The starting design was an antibody Fv directed at the molybdopterin synthase sulfur carrier subunit of a Chloroflexota bacterium. Nothing was measured: the structures and effects described here all came from structure prediction.

Target: MRIKVRGFLTVREVLGGPKELTLEMNEATIAGLLRELSIQFGESFEKMFFDPESGVVNGQVAILVNGRHHSHLPDGLNTVLKDGDDVALFPPIAGG

Starting Fv: VH: QVQLQQSGPELVRPGASVKMSCKASGYTSTHLIIHWVKQRPGQALEWIGMIWSLGLDITLNQKFRGKATLNVDKSSNTAYMQLSSLTSEDSAVYYCARDGRPIDYWGQGTTLTVSS VL: DIQMTQSPASLSASVGETVTITCRASENINKNLTWYQQKQGKSPQLLVYNADNLAEGVPSRFSGSGSGTQFSLKINSLQPEDFGGYFCQHRLSPRLTFGGGTKLEVK

Computed backbone of the complex, before any changes:
């Protein structure tokens, strides 16, 4: 399957500059997608999207699947992705 | 260099369980993506599954669901595989291998012999 | 599921000969194919990744080629240390699929 990935704001730079990437995967969840991006983009991606101690996804990032925030999906990060899905990634938002 | 050190050979009875380990060293990332692979004597390699220490992502080959259980200890950088309900068909060498796109480092293998 | 068909299953050759091993995918896998050497009783070692990229430290007498469904590993001027097992592998995250292997034996 082919998954479209778009990085916004500082995420775009972490993903190497392009507005859009296509990843080919056989079986994909949101967690699996993040794994492939971690392999490809390394420590800068990992520091942005994960708490280094716990390994849990940073609560301040946003991961949208076809416009829906992952926290509003019934399976969260275990959400199964489909061919042609659009995944939008946003950096941590500093709260006031 | 990345090195994967697997636990030693195992000789077990049918019906038992076994747990084997794969310790990574020389790895500069806090992430461990490990595949487990089975190879019976004179036969091709067979993919068992994959585990990722960051994000807690696990995928198993359907053939090994109920047979293999994958775990990882992030603090010791060690992956584990447990095989249950052992039969003679489980006698094989089991490899762990790191996924850095491509699969670039392999452990030395753990030989499992299931004998009545 | 994608199947990898590797041929020949065994091959006899002399030191100094050039040999070619092939791997066929059941569907288009672009260049997502990796070659490994596995000597008897040893773990696999990476030779070629992305079909035609030689891994670090691998002698230049090894080369890979192919795209789509047909792939080849060529070994020019065989050396004594080249005899052993070879297999192809396809990676489509998270799955791995392996060819059946080729045993390269001294004639």
């Amino acid at each position: 399957m082919r998954i479209k990935v778009r990085g916004f704001l500082t995420v775009r730079e972490v993903l190497g500059g392009p507005k859009e990437l296509t990843l080919e995967m056989n079986e994909a969840t949101i967690a699996g997608l993040l794994r492939e991006l971690s392999i490809q983009f390394g420590e800068s991606f990992e520091k942005m999207f994960f708490d280094p101690e716990s390994g849990v996804v940073n609560g301040q990032v946003a991961i949208l699947v076809n416009g829906r925030h992952h926290s509003h999906l019934p399976d969260g990060l275990n959400t199964v992705l489909k061919d042609g899905d659009d995944v939008a990634l946003f950096p941590p938002i500093a709260g006031g | 260099q990345v090195q994967l050190q697997q636990s030693g050979p195992e000789l077990v009875r049918p019906g038992a369980s076994v747990k084997m380990s794969c310790k990574a060293s020389g790895y500069t990332s806090t992430h461990l993506i490990i595949h487990w692979v089975k190879q019976r004597p004179g036969q091709a390699l067979e993919w068992i599954g994959m585990i990722w220490s960051l994000g807690l992502d696990i995928t198993l080959n359907q053939k090994f669901r109920g047979k293999a259980t994958l775990n990882v200890d992030k603090s010791s950088n060690t992956a584990y595989m447990q095989l249950s309900s052992l039969t003679s068909e489980d006698s094989a060498v089991y490899y762990c291998a790191r996924d850095g796109r491509p699969i670039d480092y392999w452990g030395q293998g753990t030989t499992l012999t299931v004998s009545s | 599921d994608i199947q990898m068909t590797q041929s020949p299953a065994s091959l006899s050759a002399s030191v100094g000969e050039t040999v070619t091993i092939t791997c066929r995918a059941s569907e288009n896998i672009n260049k997502n194919l990796t070659w490994y050497q596995q000597k008897q009783g040893k773990s696999p070692q990476l030779l070629v990744y992305n079909a035609d990229n030689l891994a670090e430290g691998v002698p230049s007498r090894f080369s890979g080629s192919g795209s789509g469904t047909q792939f080849s590993l060529k070994i020019n001027s065989l050396q004594p240390e080249d005899f052993g097992g070879y297999f192809c592998q396809h990676r489509l995250s998270p799955r791995l699929t392996f060819g059946g292997g080729t045993k390269l034996e001294v004639k």

Numbering is sequential along each chain. Antibody residues are marked HC (heavy chain) or LC (light chain), and unmarked residues are the target's.

The HC lay against the target's helical surface. HC Ile33, Met50 and Trp52 gathered around Arg35, which formed a salt bridge with HC Asp57, while HC Trp52 and Leu54 met Phe50. CDR-L3 ran alongside Glu24 to Glu27, and LC Arg91 paired with Glu36. Each variant was built on, and compared with, the best design so far, called the incumbent.

## Variant 1

LC Ser93Pro, in CDR-L3, gave a better predicted binder and was kept. Proline retained the backbone hydrogen bond to Asn26 and rested against Met25 and Glu36, giving up serine's hydrogen bonds to Arg35 and Glu36. The LC Arg95 salt bridge to Glu27 also went, and HC Asp99 came near the like-charged Glu36. A stiffer loop may have outweighed these costs.

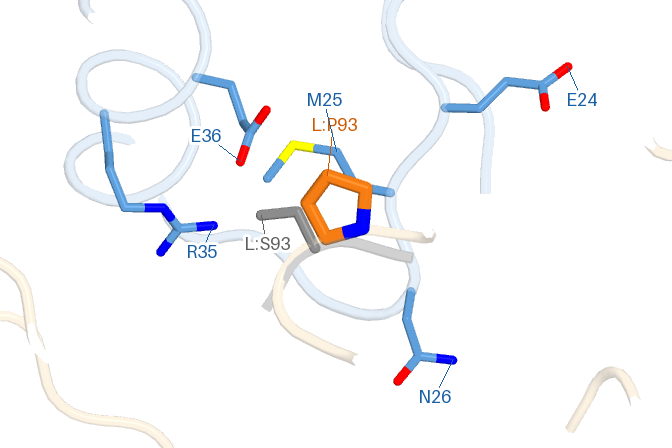
LC Ser93Pro near Met25, Asn26 and Glu36, with the old side chain gray, the new one orange and target residues blue. Dashes in these pictures mark polar contacts in a single prediction; only those that persist from model to model count as bonds in the text.

## Variant 2

LC Leu92Val made a poorer predicted binder. Leucine had spanned Glu24, Met25 and Asn26, where a target strand runs into a loop, and valine reached only the last two. The smaller side chain probably covered this surface less well.

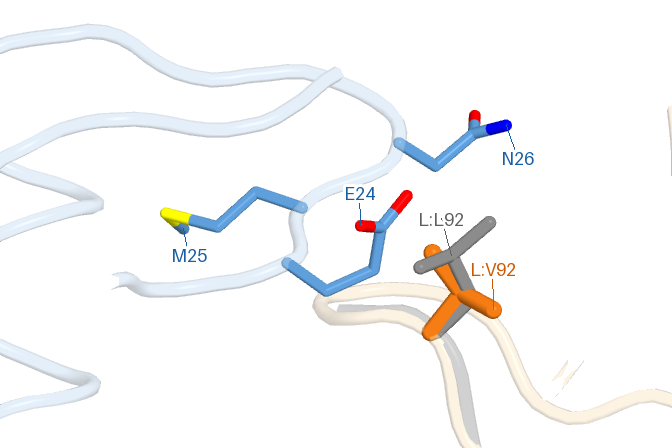
LC Leu92Val beside Glu24, Met25 and Asn26.

## Variant 3

With HC Ser29Pro and LC Pro94Ser, predicted binding was far poorer. HC Ser29, in CDR-H1, had hydrogen-bonded to Glu46, which proline's side chain cannot do, and LC Pro94 had leaned on Glu27. The variant could not be placed reliably on the target, leaving the cause open.

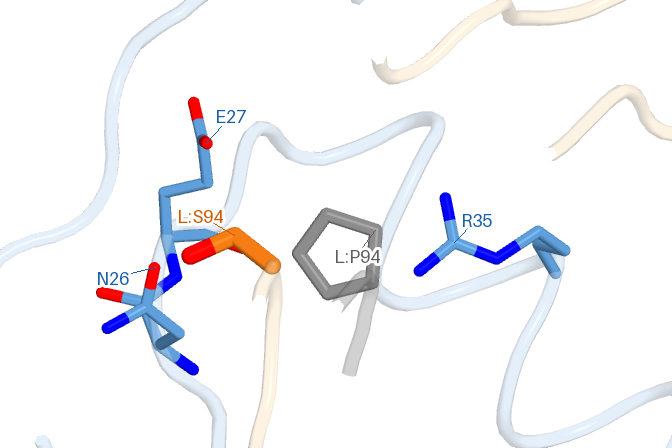
LC Pro94Ser near Asn26, Glu27 and Arg35, with the variant laid onto the incumbent's pose.

## Variant 4

HC Thr30Met with LC Pro94Ala produced a much poorer predicted binder. HC Thr30 had made no consistent contact, and the new complex was too uncertain to interpret. Losing LC Pro94 was common to this variant and the previous one, hinting that its ring helped shape CDR-L3.

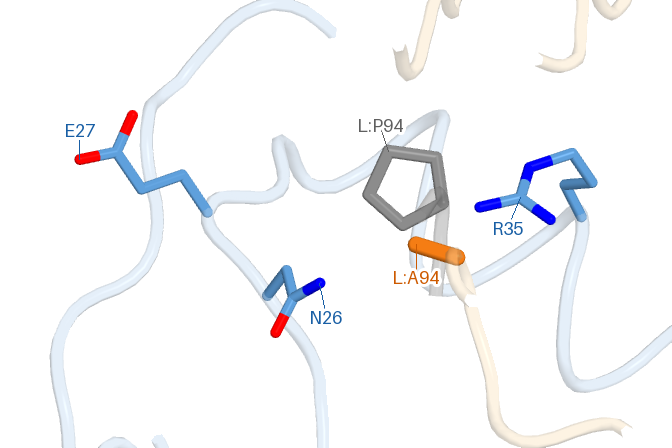
LC Pro94Ala with Asn26, Glu27 and Arg35.

## Variant 5

Combining HC Leu54Ile and HC Gly100Lys yielded a far poorer predicted binder. HC Ile54, in CDR-H2, still met Phe50 and added Gly55, while HC Lys100, in CDR-H3, only grazed Ile39, as glycine had. HC Trp52 lost Leu34, so the branched isoleucine may have disturbed CDR-H2, but the contacts did not explain so large a drop.

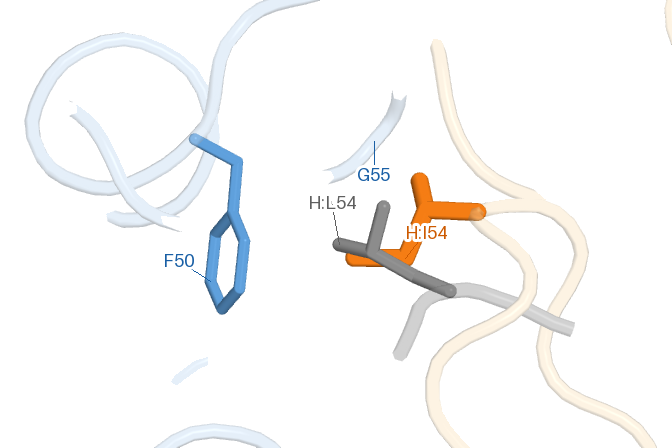
HC Leu54Ile next to target Phe50 and Gly55.

## Variant 6

HC Leu54Phe plus LC Arg91Ala was a poorer predicted binder. The phenylalanine lay against Ser54 and Gly55 instead of Phe50, and HC Trp52 again lost Leu34. Alanine removed the salt bridge to Glu36, though HC Arg101 formed one instead. Either the shifted hydrophobic contacts or the missing arginine could have been responsible.

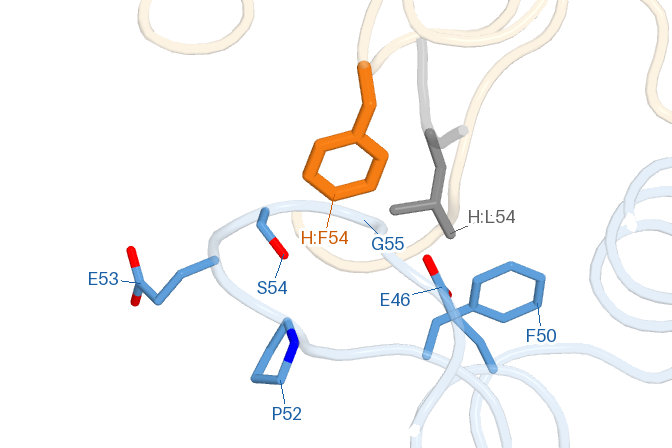
HC Leu54Phe near target Phe50, Ser54 and Gly55.

## Variant 7

The pair HC Trp52Leu and HC Leu54Ile left a much poorer predicted binder, with no dependable binding geometry. The tryptophan had bridged Leu34, Arg35 and Phe50, a span leucine would struggle to cover. However, HC Leu54Ile had already featured in a large drop, so the tryptophan's share was unclear.

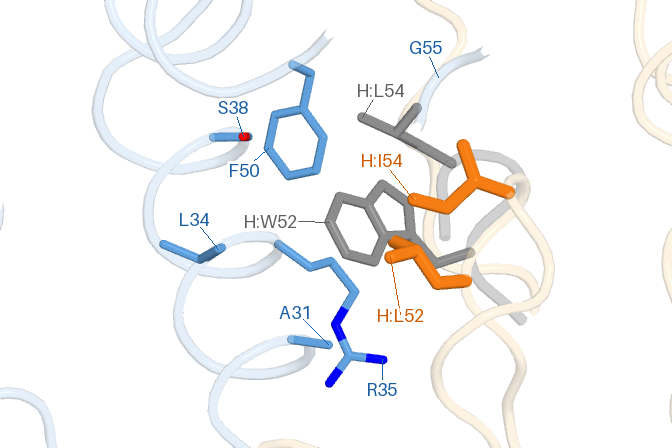
HC Trp52Leu and HC Leu54Ile among Leu34, Arg35, Ser38 and Phe50.

## Variant 8

A poorer predicted binder resulted from LC Leu92Asn. Asparagine hydrogen-bonded to Asn26, including its backbone, but abandoned Glu24 and Met25. The new polar bonds apparently did not make up for leucine's nonpolar coverage.

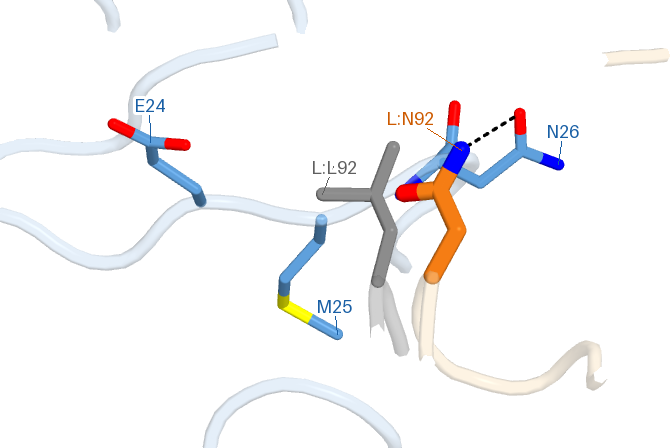
LC Leu92Asn facing Glu24, Met25 and Asn26.

## Variant 9

HC His31Ser together with HC Gly55Leu made a better predicted binder, and both were carried forward. Serine kept histidine's hydrogen bond to Glu46 with less bulk, and HC Thr30 replaced HC Ser29 as another partner for that glutamate. Where glycine had hardly reached the target, HC Leu55 settled against Ala31 and Phe50. Filling this hydrophobic patch was a plausible source of the gain, although neither mutation was tried alone.

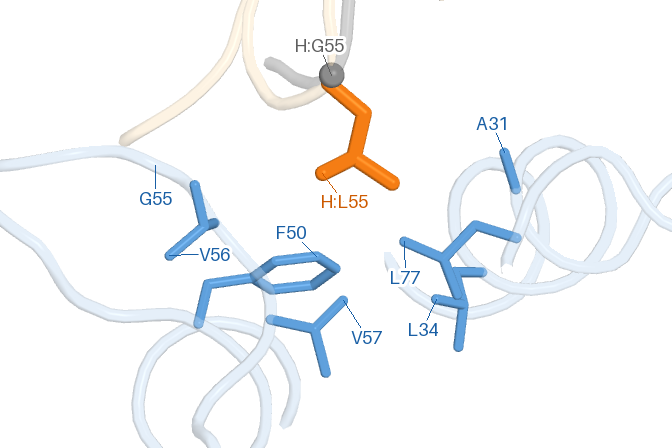
HC Gly55Leu near target Ala31, Phe50 and Leu77.

## Variant 10

HC Ser31Tyr and LC Pro94Lys gave a far poorer predicted binder, whose position on the target was unresolved. Tyrosine may have crowded the site where serine bonded to Glu46. Lysine might seem to suit Glu27, but it also removed the proline ring that had rested there.

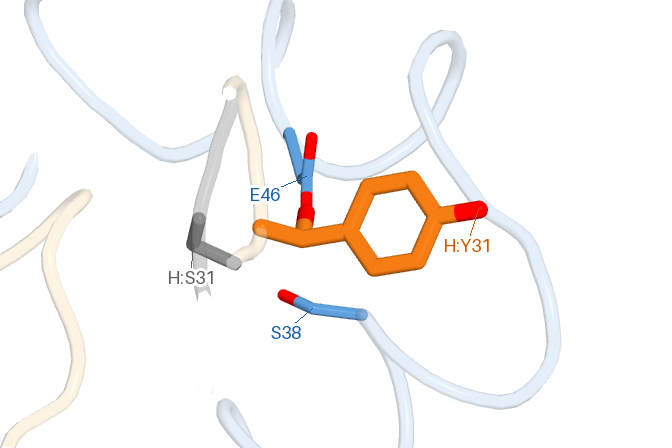
HC Ser31Tyr with Ser38 and Glu46.

## Variant 11

Predicted binding was poorer with HC Ile33Leu and LC Pro94Gly. HC Leu33, in CDR-H1, kept isoleucine's contacts with Arg35 and Ile39. LC Gly94 lost Glu27 and merely brushed Arg35, and neighboring LC Leu92 let go of Glu24 and Met25. This suggested a loosened CDR-L3, for which new HC Leu55 contacts with target Gly55 and Val56 did not compensate.

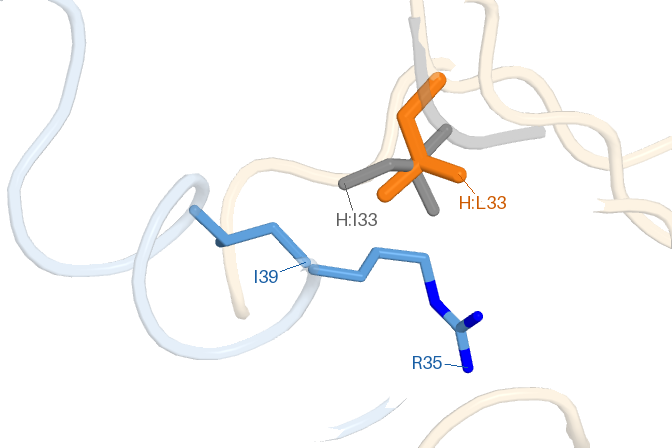
HC Ile33Leu against Arg35 and Ile39.

## Variant 12

HC Ile33Ala with HC Asp57Glu was a better predicted binder and became the incumbent. Alanine kept Ile39 but withdrew from Arg35. The longer glutamate, in CDR-H2, preserved the Arg35 salt bridge while also touching Ala31 and hydrogen-bonding to the Gly32 backbone. HC Ser31 added a backbone hydrogen bond to Glu46, and HC Asp99 reached Ile39. The extra reach, the reduced bulk or both may have seated the HC more closely.

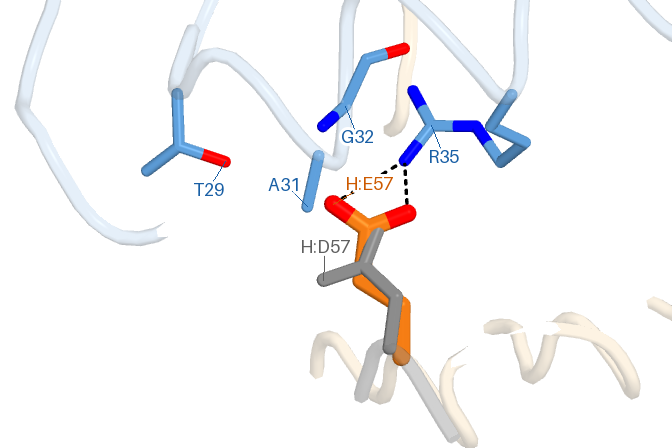
HC Asp57Glu near Ala31, Gly32 and Arg35.

## Variant 13

HC Arg101Gly and LC Leu92Ile left predicted binding about the same, and neither was kept. Glycine gave up the arginine's hydrogen bond and close contact with Gln40, only skimming Ile39. Isoleucine covered Glu24, Met25 and Asn26, as leucine had.

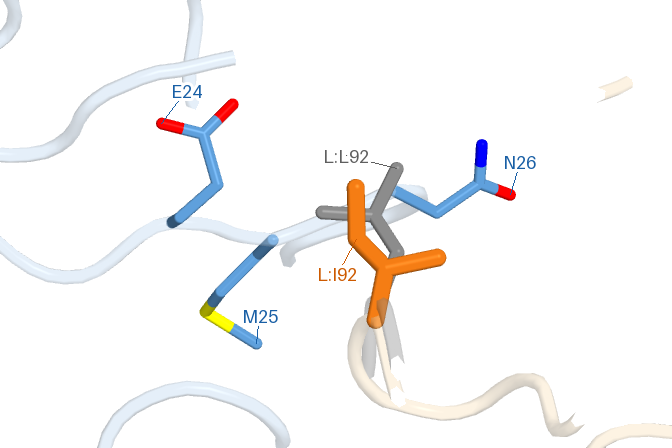
LC Leu92Ile along Glu24, Met25 and Asn26.

## Variant 14

HC Gly100Lys paired with LC Arg91Lys was a comparable predicted binder, so the incumbent stayed. LC Lys91 maintained the Glu36 salt bridge, suggesting that either cation could serve. HC Lys100 only brushed Ile39 and Gly42, and HC Glu57 lost its bond to Gly32. Tolerance of HC Lys100 here cast more suspicion on HC Leu54Ile in variant 5, though the background differed.

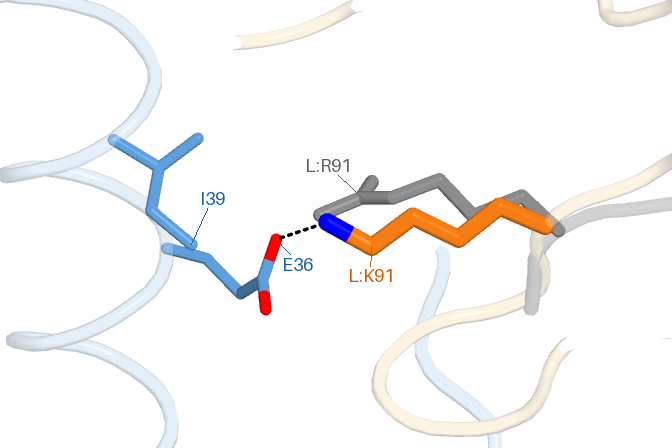
LC Arg91Lys with Glu36 and Ile39.

## Variant 15

On its own, LC Leu92Ile was neither a better nor a poorer predicted binder, and it was not adopted. Isoleucine met Met25 and Asn26 but this time missed Glu24. Valine had made those same contacts and fared worse, so nonpolar bulk seemed to matter more than reaching Glu24.

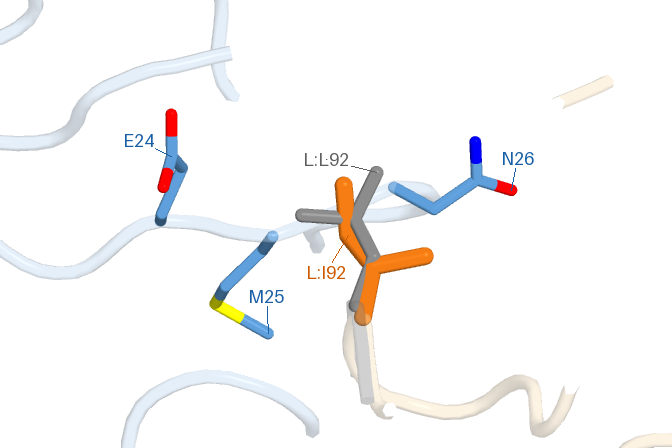
LC Leu92Ile next to Glu24, Met25 and Asn26.

## Variant 16

HC Arg101Gly alone gave an essentially equivalent predicted binder and was not retained. The Gln40 hydrogen bond disappeared again, while HC Glu57 lay closer against Arg35. The arginine apparently contributed little, perhaps because water can readily replace such a bond.

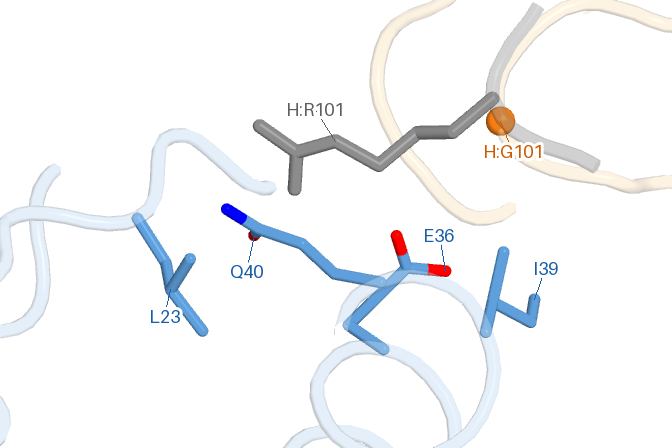
HC Arg101Gly near Glu36, Ile39 and Gln40.

## Variant 17

HC Leu55Asp with LC Arg91Val made a far poorer predicted binder, for which no trustworthy complex emerged. Aspartate put a charge where leucine had nestled among Ala31, Phe50 and Leu77, and valine could not pair with Glu36. Both were chemically unfavorable, and their effects could not be separated.

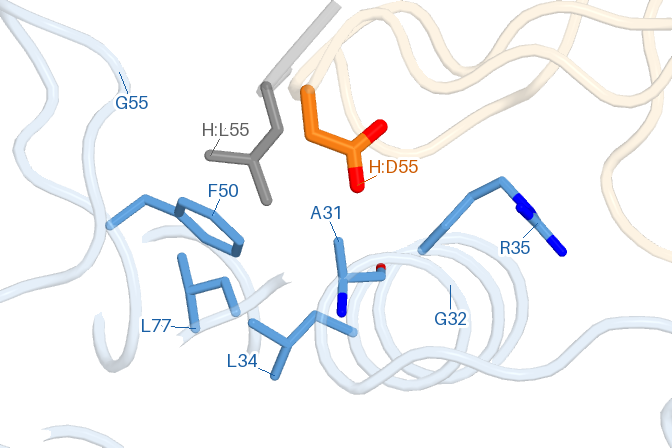
HC Leu55Asp near Ala31, Phe50 and Leu77, with the variant laid onto the incumbent's pose.

## Variant 18

With HC Gly100Leu and LC Arg95Gln, the design was a poorer predicted binder. HC Leu100 still only skirted Ile39. LC Arg95 had contacted Asn26 and, in this incumbent, formed a salt bridge with Glu27, whereas glutamine scarcely reached Asn26. The lost charge pair was a possible cause, though it was not isolated.

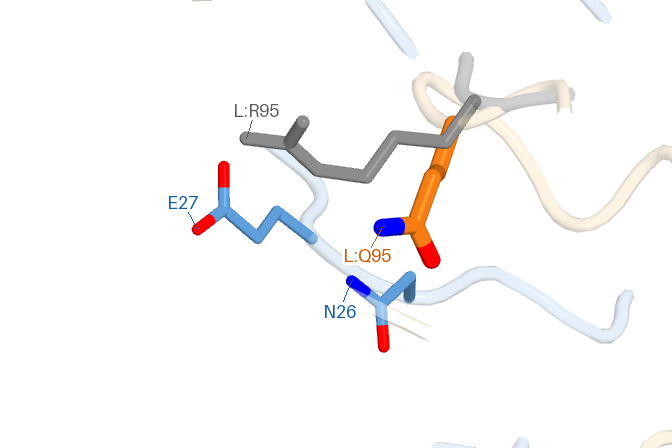
LC Arg95Gln beside Asn26 and Glu27.

## The best design and what the target favored

Variant 12 finished best overall, a far better predicted binder than the start, with a confidently modelled interface. It carried HC His31Ser, Ile33Ala, Gly55Leu and Asp57Glu, plus LC Ser93Pro.

Final Fv: VH: QVQLQQSGPELVRPGASVKMSCKASGYTSTSLAIHWVKQRPGQALEWIGMIWSLLLEITLNQKFRGKATLNVDKSSNTAYMQLSSLTSEDSAVYYCARDGRPIDYWGQGTTLTVSS VL: DIQMTQSPASLSASVGETVTITCRASENINKNLTWYQQKQGKSPQLLVYNADNLAEGVPSRFSGSGSGTQFSLKINSLQPEDFGGYFCQHRLPPRLTFGGGTKLEVK

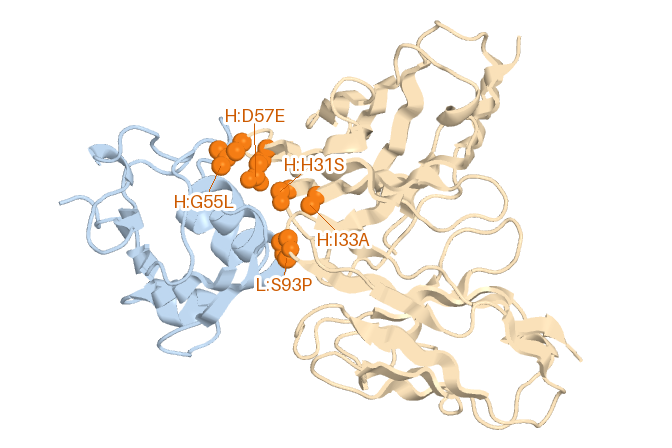
The final complex, with the target pale blue, the Fv pale orange and side chains that differ from the start as orange spheres.

The predictions favored hydrophobic coverage of Ala31, Leu34, Phe50 and Leu77, supplied by HC Trp52, Leu54 and Leu55. Around the helices, they favored glutamate at HC 57 for Arg35, alanine at HC 33 against Ile39, and small hydrogen-bonding residues at HC 29 to 31 for Glu46. The target's acidic residues suited cations: arginine or lysine at LC 91 for Glu36, and probably arginine at LC 95 for Glu27. Along Glu24 to Glu27, the preferred CDR-L3 had leucine or isoleucine at LC 92, followed by prolines at LC 93 and 94. CDR-H3 seemed less demanding, with the HC Arg101 side chain dispensable.

The clearest thing to avoid was a smaller or polar residue at LC 92. Predictions also went against replacing LC Pro94, HC Trp52 or HC Leu54, removing the charge at LC 91, and placing aspartate at HC 55 or tyrosine at HC 31, although all of these were seen only alongside a second mutation.